Reshaping an antibody interface against a YdhG-like protein

The target is a bacterial YdhG-like domain-containing protein, possibly just one domain of it: MPESDAAIAGRIHELVAEHAPQLTPKTWYSQPAYANKEGKVILFVESAAKFKTRYCTLGFSEDAALDDGEIWPTSFAVISVTAAVEKKIADLIVRAAG

The starting binder is an antibody Fv: VH: QVQLVQSGAEVKKPGSSVKVSCKASGYTFRDTQIEWVRQAPGQGLEWMGIIYPIFGFTDYNQRFKGRVTITADESTSTAYMELSSLRSEDTAVYYCARRLFNRPSGMDLWGQGTLVTVSS VL: DIVMTQTPLSLSVTPGQPASISCRSSQSLLYKGGINFLHWYLQKPGQSPQLLIYEASNRASGVPDRFSGSGSGTDFTLKISRVEAEDVGVYYCMQDSQVPYTFGQGTKLEIK

Predicted structure:
């Protein structure tokens, strides 16, 4: 079953705090976002309900350190945060934060 | 019954602090955001800041940064706003309001307001 | 800060007649997915504000269908098709796209 938007956003928040504590939480378009020391948003969460989608979005800005050759993903659909999903998100967070 | 109930009116002297409470009932407090908005006599609405009770993180109107502190106690379903170094221009009605996280909405539930009067 | 400008600042309307209130933002409030981060509130005399319209055009629960919102980007309109005595109060638009969240100055609606 899909988890609630609050539960997904809350779990991502915990993962950012654990794996990229240098990022500062802030509000951006009424959603959680995480900025570097220069104030640039690196990653953000878009709730399914607010954005009228089938999933929460874990998104990364152009300032995220995710460059990988000529193509790399910058947006992910999240239905729930299982143990396997947590590991994938944690890896993305560490990479994005640099 | 779904409601936000705020603490009572206060009269304060310049330089002191005030702490206004906002108790939620009838809904799941942790799934929402609590915002604070004030209204000086005869004036419009001014947003002060927000707290996400589940995370405990806050964001503030920079105008008030350094003087406002917003907190929440999930166990009592209560949010608090403390404003320090009060000045006469801080005389206002202070409202708390909720925003639902799990569905699209604005601030769909407001407290009754707390009048804070700052006078010497 | 995003500046929200309402016009007119006051209206005097005969019962049963329409009313229209304009709100303009200094930056676009439109985000991907077609969502406008713009809401309308009514503050009746002596009461707390109450939500009327969220995300530019959606009526909040319990709000009569004579209220409608429209617009996108920087220009938004609240319309009341037939004003009733209970509609008196001050109407505010509000943006929540960027902190600090900001309100328009308010539009006072009175009955003639």
């Amino acid at each position: 079953m899909p988890e609630s938007d609050a539960a997904i956003a809350g779990r991502i928040h915990e993962l950012v705090a654990e794996h990229a504590p240098q990022l500062t939480p802030k509000t951006w378009y009424s959603q959680p976002a995480y900025a570097n020391k220069e104030g640039k948003v690196i990653l953000f969460v878009e709730s399914a309900a607010k954005f009228k989608t089938r999933y929460c979005t874990l998104g990364f800005s152009e300032d995220a350190a995710l460059d990988d050759g000529e193509i790399w993903p910058t947006s992910f659909a999240v239905i729930s945060v299982t143990a396997a999903v947590e590991k994938k998100i944690a890896d993305l967070i560490v990479r994005a934060a640099g | 019954q779904v409601q936000l109930v705020q603490s009572g009116a206060e009269v304060k002297k310049p330089g002191s602090s005030v702490k206004v409470s906002c108790k939620a009932s009838g809904y799941t407090f942790r799934d929402t955001q609590i915002e604070w908005v004030r209204q000086a006599p005869g004036q419009g609405l001014e947003w002060m800041g927000i707290i996400y009770p589940i995370f405990g993180f806050t964001d503030y109107n920079q105008r008030f940064k350094g003087r406002v502190t917003i907190t929440a106690d999930e166990s009592t379903s209560t949010a608090y706003m403390e404003l320090s170094s009060l000045r006469s221009e801080d005389t206002a009605v202070y409202y708390c309001a909720r925003r639902l996280f799990n569905r699209p909405s604005g601030m769909d539930l407001w407290g009754q307001g707390t009048l804070v009067t700052v006078s010497s | 800060d995003i500046v929200m400008t309402q016009t007119p600042l006051s209206l005097s309307v005969t019962p049963g007649q329409p009313a229209s209130i304009s709100c303009r933002s200094s930056q676009s409030l439109l985000y991907k997915g077609g969502i406008n981060f713009l809401h309308w509130y009514l503050q009746k005399p002596g009461q707390s504000p109450q939500l009327l319209i969220y995300e530019a055009s959606n009526r909040a629960s319990g709000v009569p269908d004579r209220f409608s919102g429209s617009g996108s980007g920087t220009d938004f309109t609240l319309k009341i098709s037939r004003v009733e005595a209970e509609d008196v109060g001050v109407y505010y638009c509000m943006q929540d796209s960027q902190v600090p969240y900001t309100f328009g100055q308010g539009t006072k609606l009175e009955i003639k």

The site centres on a target strand and loop running from Pro25 to Pro32. On one side lies a helix bearing Asp5, Ala6, Ala9, Gly10 and His13; on the other are Glu46 and the helical Ala49, Lys50 and Phe51. Antibody residues carry H: or L: for the heavy or light chain, target residues have no prefix, and numbering is sequential along each chain.

However believable they look, all structures and binding effects here are computed, not measured. Each trial mutates the baseline, meaning the best design so far, and is compared with it.

Trial 1. Q: H:Phe57 rests against His13, Pro25 and Lys26, H:Pro104 against Ala49 and Lys50, and L:Ser97 against Tyr29, with which it shares a backbone hydrogen bond. What follows from H:p.Phe57Gln + H:p.Pro104Met + L:p.Ser97Ile? A: A predicted loss, so the baseline stands. The antibody cannot be placed reliably on the target, leaving no contacts to show which mutation is responsible.

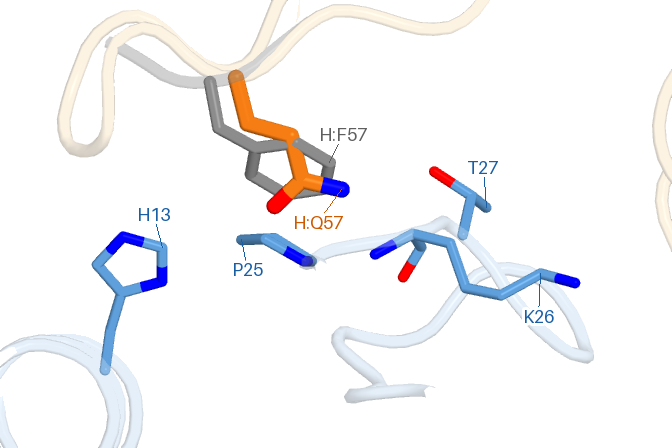
Close-up of H:p.Phe57Gln, with the old side chain gray, the new one orange, and target His13, Pro25, Lys26 and Thr27 blue. Dashes in these pictures mark polar contacts in a single prediction; a bond that most other predictions lack is treated as absent in the text.

Trial 2. Q: In CDR-H2, H:Phe55 lies on Gly10 and His13, while H:Asn102 in CDR-H3 only grazes Asp5 and Ala49. How does H:p.Phe55Leu + H:p.Asn102Asp fare? A: It ranks better and becomes the baseline. H:Leu55 keeps both contacts, adds Ala9 and Pro32, and hydrogen-bonds to His13 through its backbone. H:Asp102 bonds to the backbone of Ala6, despite sitting near the like-charged Asp5. Leucine may fit the helix more snugly, and aspartate often suits the start of a helix, but their contributions cannot be separated.

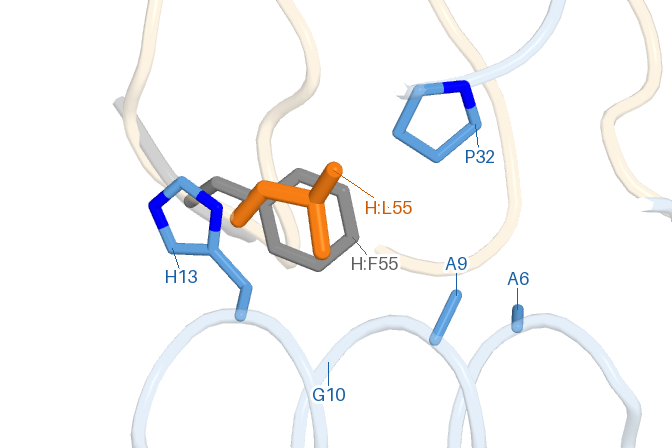
H:p.Phe55Leu beside target Ala6, Ala9, Gly10, His13 and Pro32.

Trial 3. Q: L:Lys32 in CDR-L1 forms a salt bridge with Glu46. What does L:p.Lys32His do? A: The predicted effect is neutral, and lysine stays. Histidine hydrogen-bonds to Glu46, while L:Phe37 trades Phe51 for Lys50. One polar contact apparently substitutes for the other.

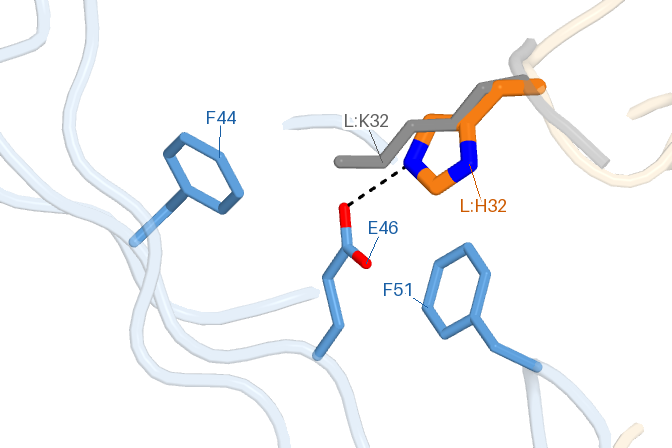
L:p.Lys32His with target Phe44, Glu46 and Phe51.

Trial 4. Q: H:Phe57 now touches His13, Pro25, Lys26 and Pro32; H:Pro104 meets Ala49 and Lys50; and L:Phe37 meets Tyr29, Ser30 and Phe51. Where does H:p.Phe57Asp + H:p.Pro104Leu + L:p.Phe37Tyr rank? A: It ranks worse and is dropped. No trustworthy arrangement of the complex emerges. Replacing a packed ring with a charge could be costly, but any of the three mutations may contribute.

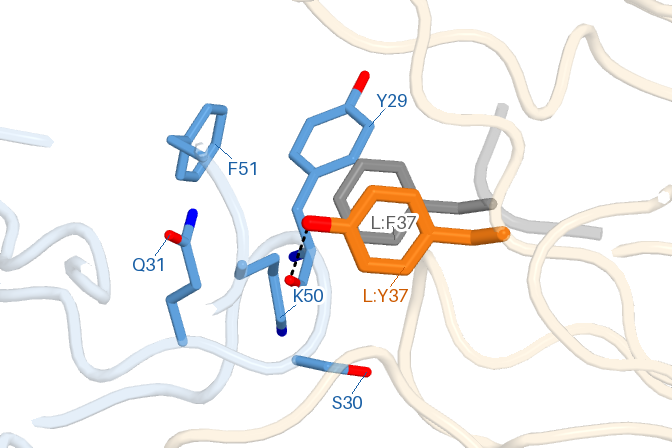
L:p.Phe37Tyr among target Tyr29, Ser30, Gln31, Lys50 and Phe51.

Trial 5. Q: L:Ser97 in CDR-L3 leans on Tyr29, and their backbones are hydrogen-bonded. What comes of L:p.Ser97Ala? A: The ranking is essentially unchanged, so serine remains. Alanine preserves both interactions, suggesting that the backbone matters more here than the hydroxyl.

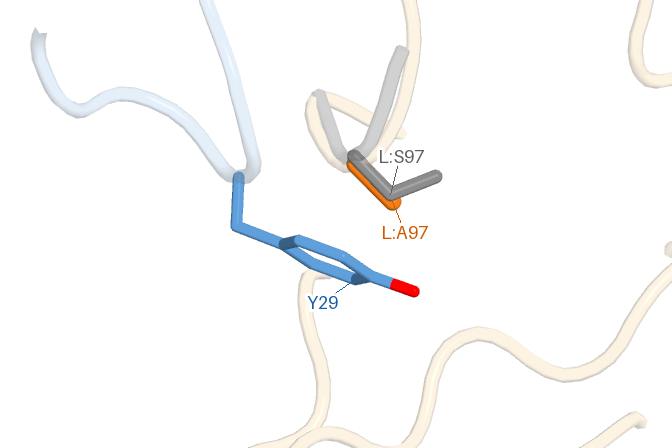
L:p.Ser97Ala next to target Tyr29.

Trial 6. Q: H:Tyr52 in CDR-H2 hydrogen-bonds to Thr27. What is the effect of H:p.Tyr52Trp? A: A large predicted gain, which is carried forward. Tryptophan still bonds to Thr27 and also covers Thr27, Ser30, Gln31 and Pro32. Its broader ring probably fills space along the central segment while retaining a hydrogen-bond donor. Among other shifts, L:Glu55 gains a salt bridge with Lys50 and L:Asp96 loses its backbone-to-backbone bond with Ser30.

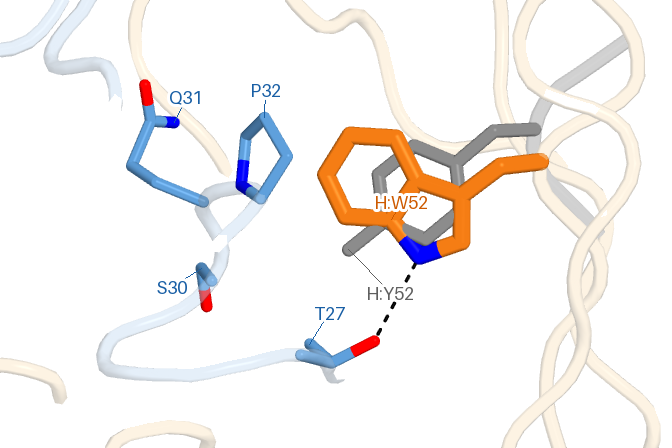
H:p.Tyr52Trp with target Thr27, Ser30, Gln31 and Pro32.

Trial 7. Q: H:Phe57, also in CDR-H2, sits against His13, Pro25 and Lys26. How does H:p.Phe57Trp compare? A: The predicted effect is negative, and phenylalanine stays. Tryptophan holds the same partners and adds Pro32, while H:Phe101 loses touch with Ser47. The extra bulk may nudge the interface, though the contacts do not clearly explain the loss.

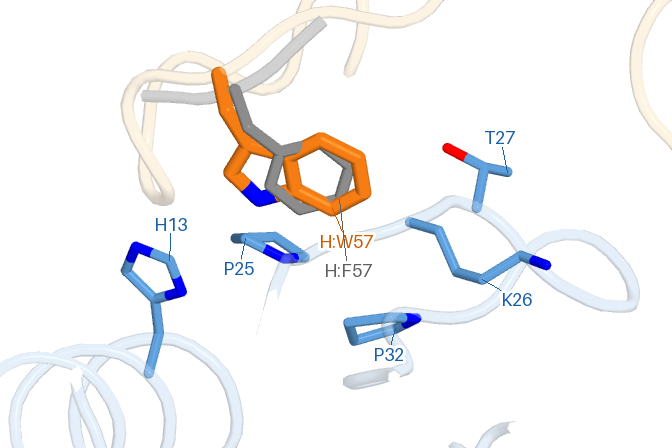
H:p.Phe57Trp near target His13, Pro25, Lys26, Thr27 and Pro32.

Trial 8. Q: L:Tyr31 in CDR-L1 contacts Tyr29 and Phe51 and hydrogen-bonds to Glu46. What happens with L:p.Tyr31Lys? A: The design ranks far worse and is set aside. L:Lys31 still reaches both aromatic residues and forms a salt bridge with Glu46, but L:Lys32 loses its own. The design thus seems to give up a well-fitting ring merely to move a charge pair.

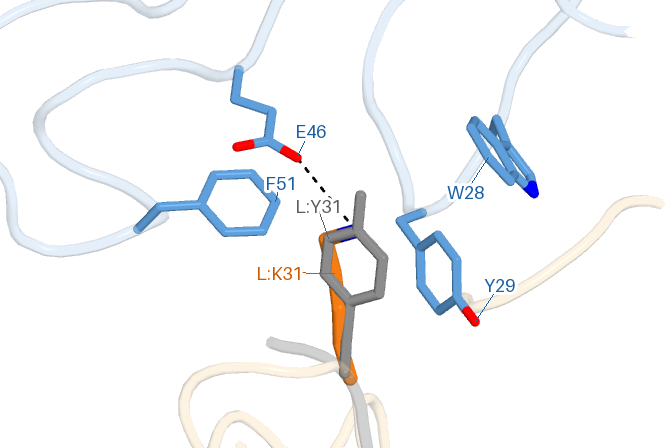
L:p.Tyr31Lys among target Trp28, Tyr29, Glu46 and Phe51.

Trial 9. Q: Further along CDR-L1, L:Phe37 touches Tyr29, Ser30 and Lys50. What does L:p.Phe37Met bring? A: A predicted gain, and a new baseline. Methionine retains Tyr29 and Lys50, and although the L:Glu55 salt bridge disappears, L:Tyr31 now reaches Trp28 and Gln31, hydrogen-bonding to the latter. A slimmer, flexible side chain plausibly lets that tyrosine settle in.

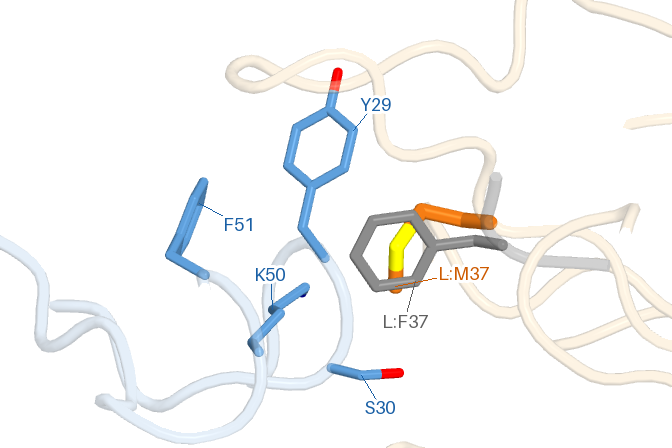
L:p.Phe37Met beside target Tyr29, Ser30, Lys50 and Phe51.

Trial 10. Q: H:Arg103 only brushes Ala49, L:Gly34 has no consistent target partner, and L:Tyr101 hydrogen-bonds to Ser30. How does H:p.Arg103Ser + L:p.Gly34Lys + L:p.Tyr101Phe turn out? A: The predicted effect is positive, and all three are kept. L:Lys34 lies against Phe51, whereas H:Ser103 and L:Phe101 hardly meet the target. H:Arg99 gains contact with Ser30, and L:Met37 leaves Lys50. Covering Phe51 may outweigh the lost hydrogen bond, but no single mutation can be credited.

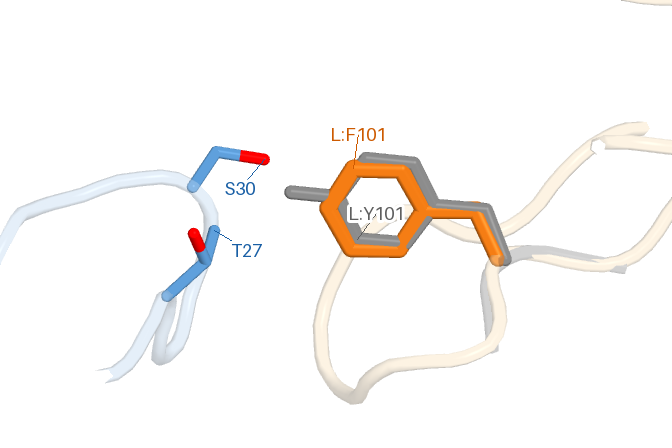
L:p.Tyr101Phe with target Thr27 and Ser30.

Trial 11. Q: H:Leu55 contacts Ala9, His13 and Pro32, with a backbone bond to His13, and H:Phe57 contacts His13, Pro25 and Lys26. What about H:p.Leu55Gln + H:p.Phe57Tyr? A: The pair ranks worse, leaving the baseline intact. H:Tyr57 adds a hydrogen bond to the Lys26 backbone, but H:Gln55 retains only His13. Lost nonpolar packing is a likely cause, although the tyrosine cannot be cleared.

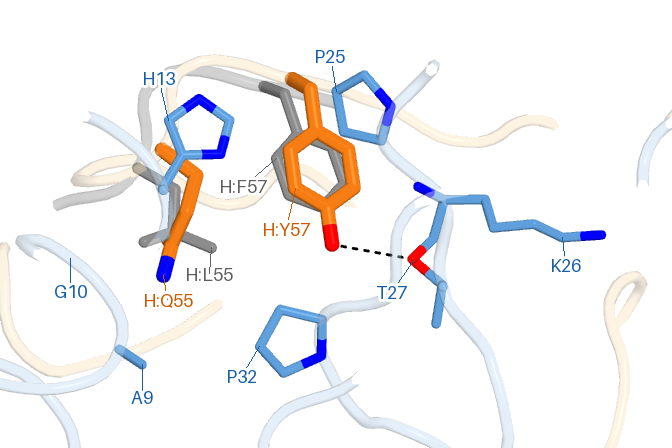
H:p.Leu55Gln + H:p.Phe57Tyr with target residues including Ala9, His13, Pro25, Lys26 and Pro32.

Trial 12. Q: H:Trp52 covers Thr27 and Ser30 through Pro32; L:Tyr31 touches Trp28, Tyr29, Lys50 and Phe51 and bonds to Gln31 and Glu46; L:Asp96 bonds to Ser30 through backbone and side chain. What results from H:p.Trp52Asp + L:p.Tyr31His + L:p.Asp96Phe? A: A large predicted loss, so none is adopted. The modelled complex is too uncertain to read. Shrinking two packed side chains and removing a polar partner of Ser30 could each do harm.

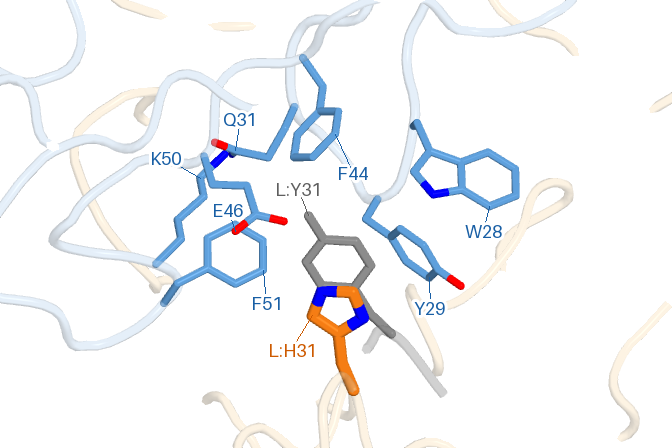
L:p.Tyr31His with target residues including Trp28, Tyr29, Gln31, Glu46 and Phe51.

Trial 13. Q: H:Asp59 in CDR-H2 sits against Thr27, hydrogen-bonding to its backbone and side chain. How does H:p.Asp59Ile rank? A: Far worse, and aspartate stays. Isoleucine touches Lys26 and Thr27 but makes neither bond, and H:Trp52 loses its bond to Thr27 too. A new bond from H:Ser105 to Lys50 does not compensate. The aspartate appears to anchor a polar network around Thr27.

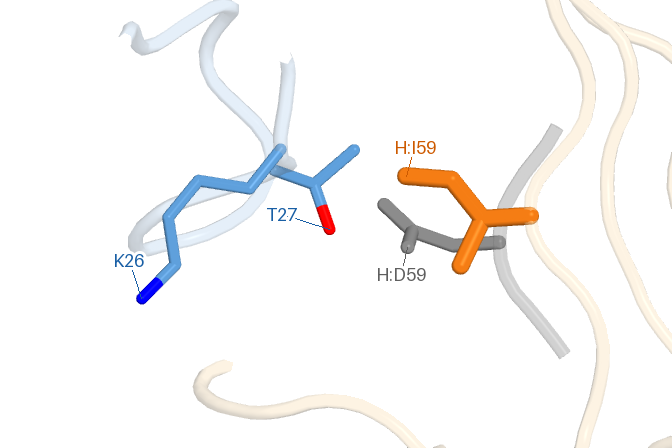
H:p.Asp59Ile next to target Lys26 and Thr27.

Trial 14. Q: H:Trp52 lies along the central segment, L:Val99 touches Thr27, and H:Phe101 in CDR-H3 nestles among Asp5, Ala6, Ala9, Gln31, Pro32, Val45 and Ser47. What does H:p.Trp52Glu + H:p.Phe101Leu + L:p.Val99Trp do? A: The predicted effect is strongly negative, and the baseline holds. No dependable binding geometry is found. As in trial 12, an acid replaces H:Trp52, which is suggestive, but both trials carry other mutations.

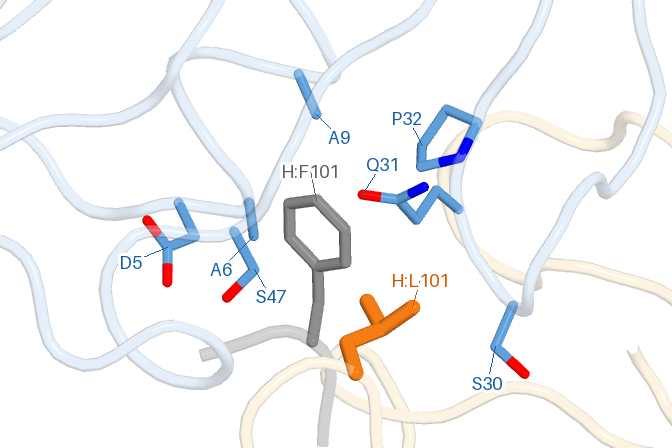
H:p.Phe101Leu with target residues including Asp5, Ala6, Ala9, Pro32 and Ser47.

Trial 15. Q: L:Leu30 in CDR-L1 makes glancing contact with Tyr29. What follows from L:p.Leu30Val? A: No appreciable predicted change, and leucine is retained. Valine is equally peripheral, which probably explains the tolerance.

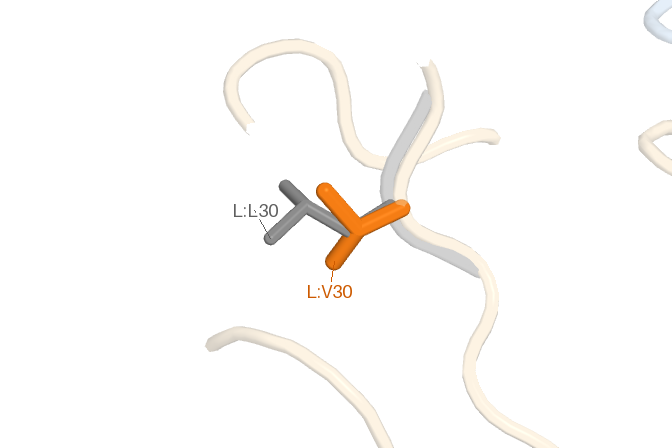
L:p.Leu30Val, with no target residue near enough to draw.

Trial 16. Q: L:Val99 in CDR-L3 rests on Thr27. How does L:p.Val99Tyr fare? A: It brings a large predicted loss and is discarded. Tyrosine touches and hydrogen-bonds to Thr27, yet packing is lost between H:Asp59 and Thr27, H:Arg99 and Ser30, and H:Phe101 and Ala6. The larger ring may push the target away from the heavy chain.

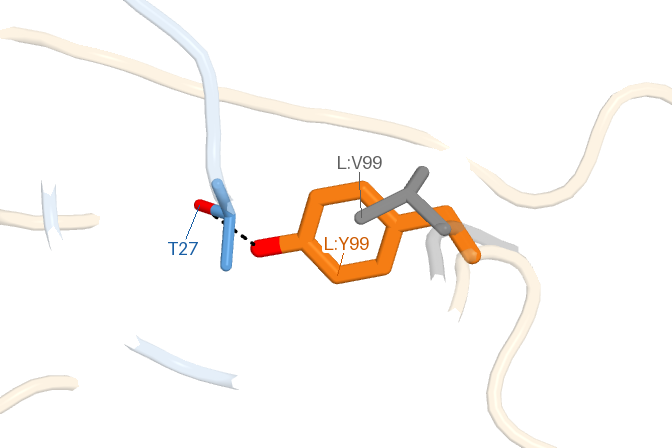
L:p.Val99Tyr beside target Thr27.

The best design overall is the baseline from trial 10, which ranks far better than the start in the predictions. It carries H:p.Tyr52Trp + H:p.Phe55Leu + H:p.Asn102Asp + H:p.Arg103Ser + L:p.Gly34Lys + L:p.Phe37Met + L:p.Tyr101Phe, and its interface is modelled with confidence.

Final sequence: VH: QVQLVQSGAEVKKPGSSVKVSCKASGYTFRDTQIEWVRQAPGQGLEWMGIIWPILGFTDYNQRFKGRVTITADESTSTAYMELSSLRSEDTAVYYCARRLFDSPSGMDLWGQGTLVTVSS VL: DIVMTQTPLSLSVTPGQPASISCRSSQSLLYKGKINMLHWYLQKPGQSPQLLIYEASNRASGVPDRFSGSGSGTDFTLKISRVEAEDVGVYYCMQDSQVPFTFGQGTKLEIK

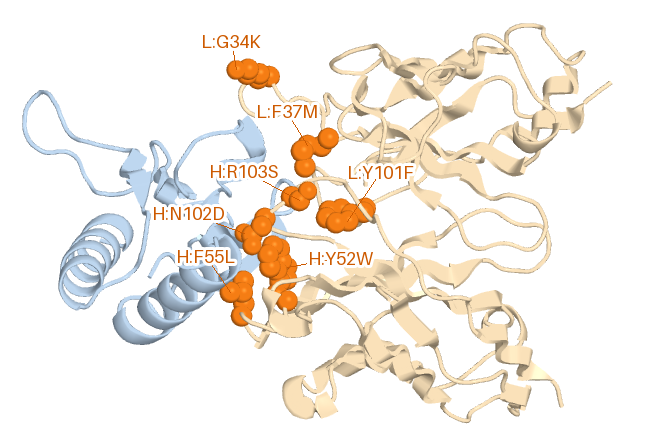
The whole final complex, with the target pale blue, the binder pale orange, and side chains that differ from the start as orange spheres.

What, then, does this target want? Along the central segment, the predictions favor a broad, hydrogen-bonding ring at H:Trp52, a hydrogen-bond acceptor for Thr27 at H:Asp59, and a compact side chain at L:Val99. L:Asp96 and L:Ser97 hold Ser30 and Tyr29, with alanine serving about as well as that serine. Toward Glu46 and Phe51, they favor aromatic L:Tyr31, flexible L:Met37, and a polar partner for Glu46 such as L:Lys32. On the His13 side, the preferred design uses nonpolar H:Leu55, H:Phe57 and H:Phe101, with H:Asp102 bonding to the helix backbone, though of these only H:Phe57 is tested alone.

The predictions argue against extra bulk at H:Phe57 or L:Val99, a nonpolar replacement for H:Asp59, lysine in place of L:Tyr31 and, less certainly, an acid at H:Trp52 or glutamine at H:Leu55. A new hydrogen bond or salt bridge is not enough for a predicted gain, so weigh each mutation by what happens to its neighbors as well.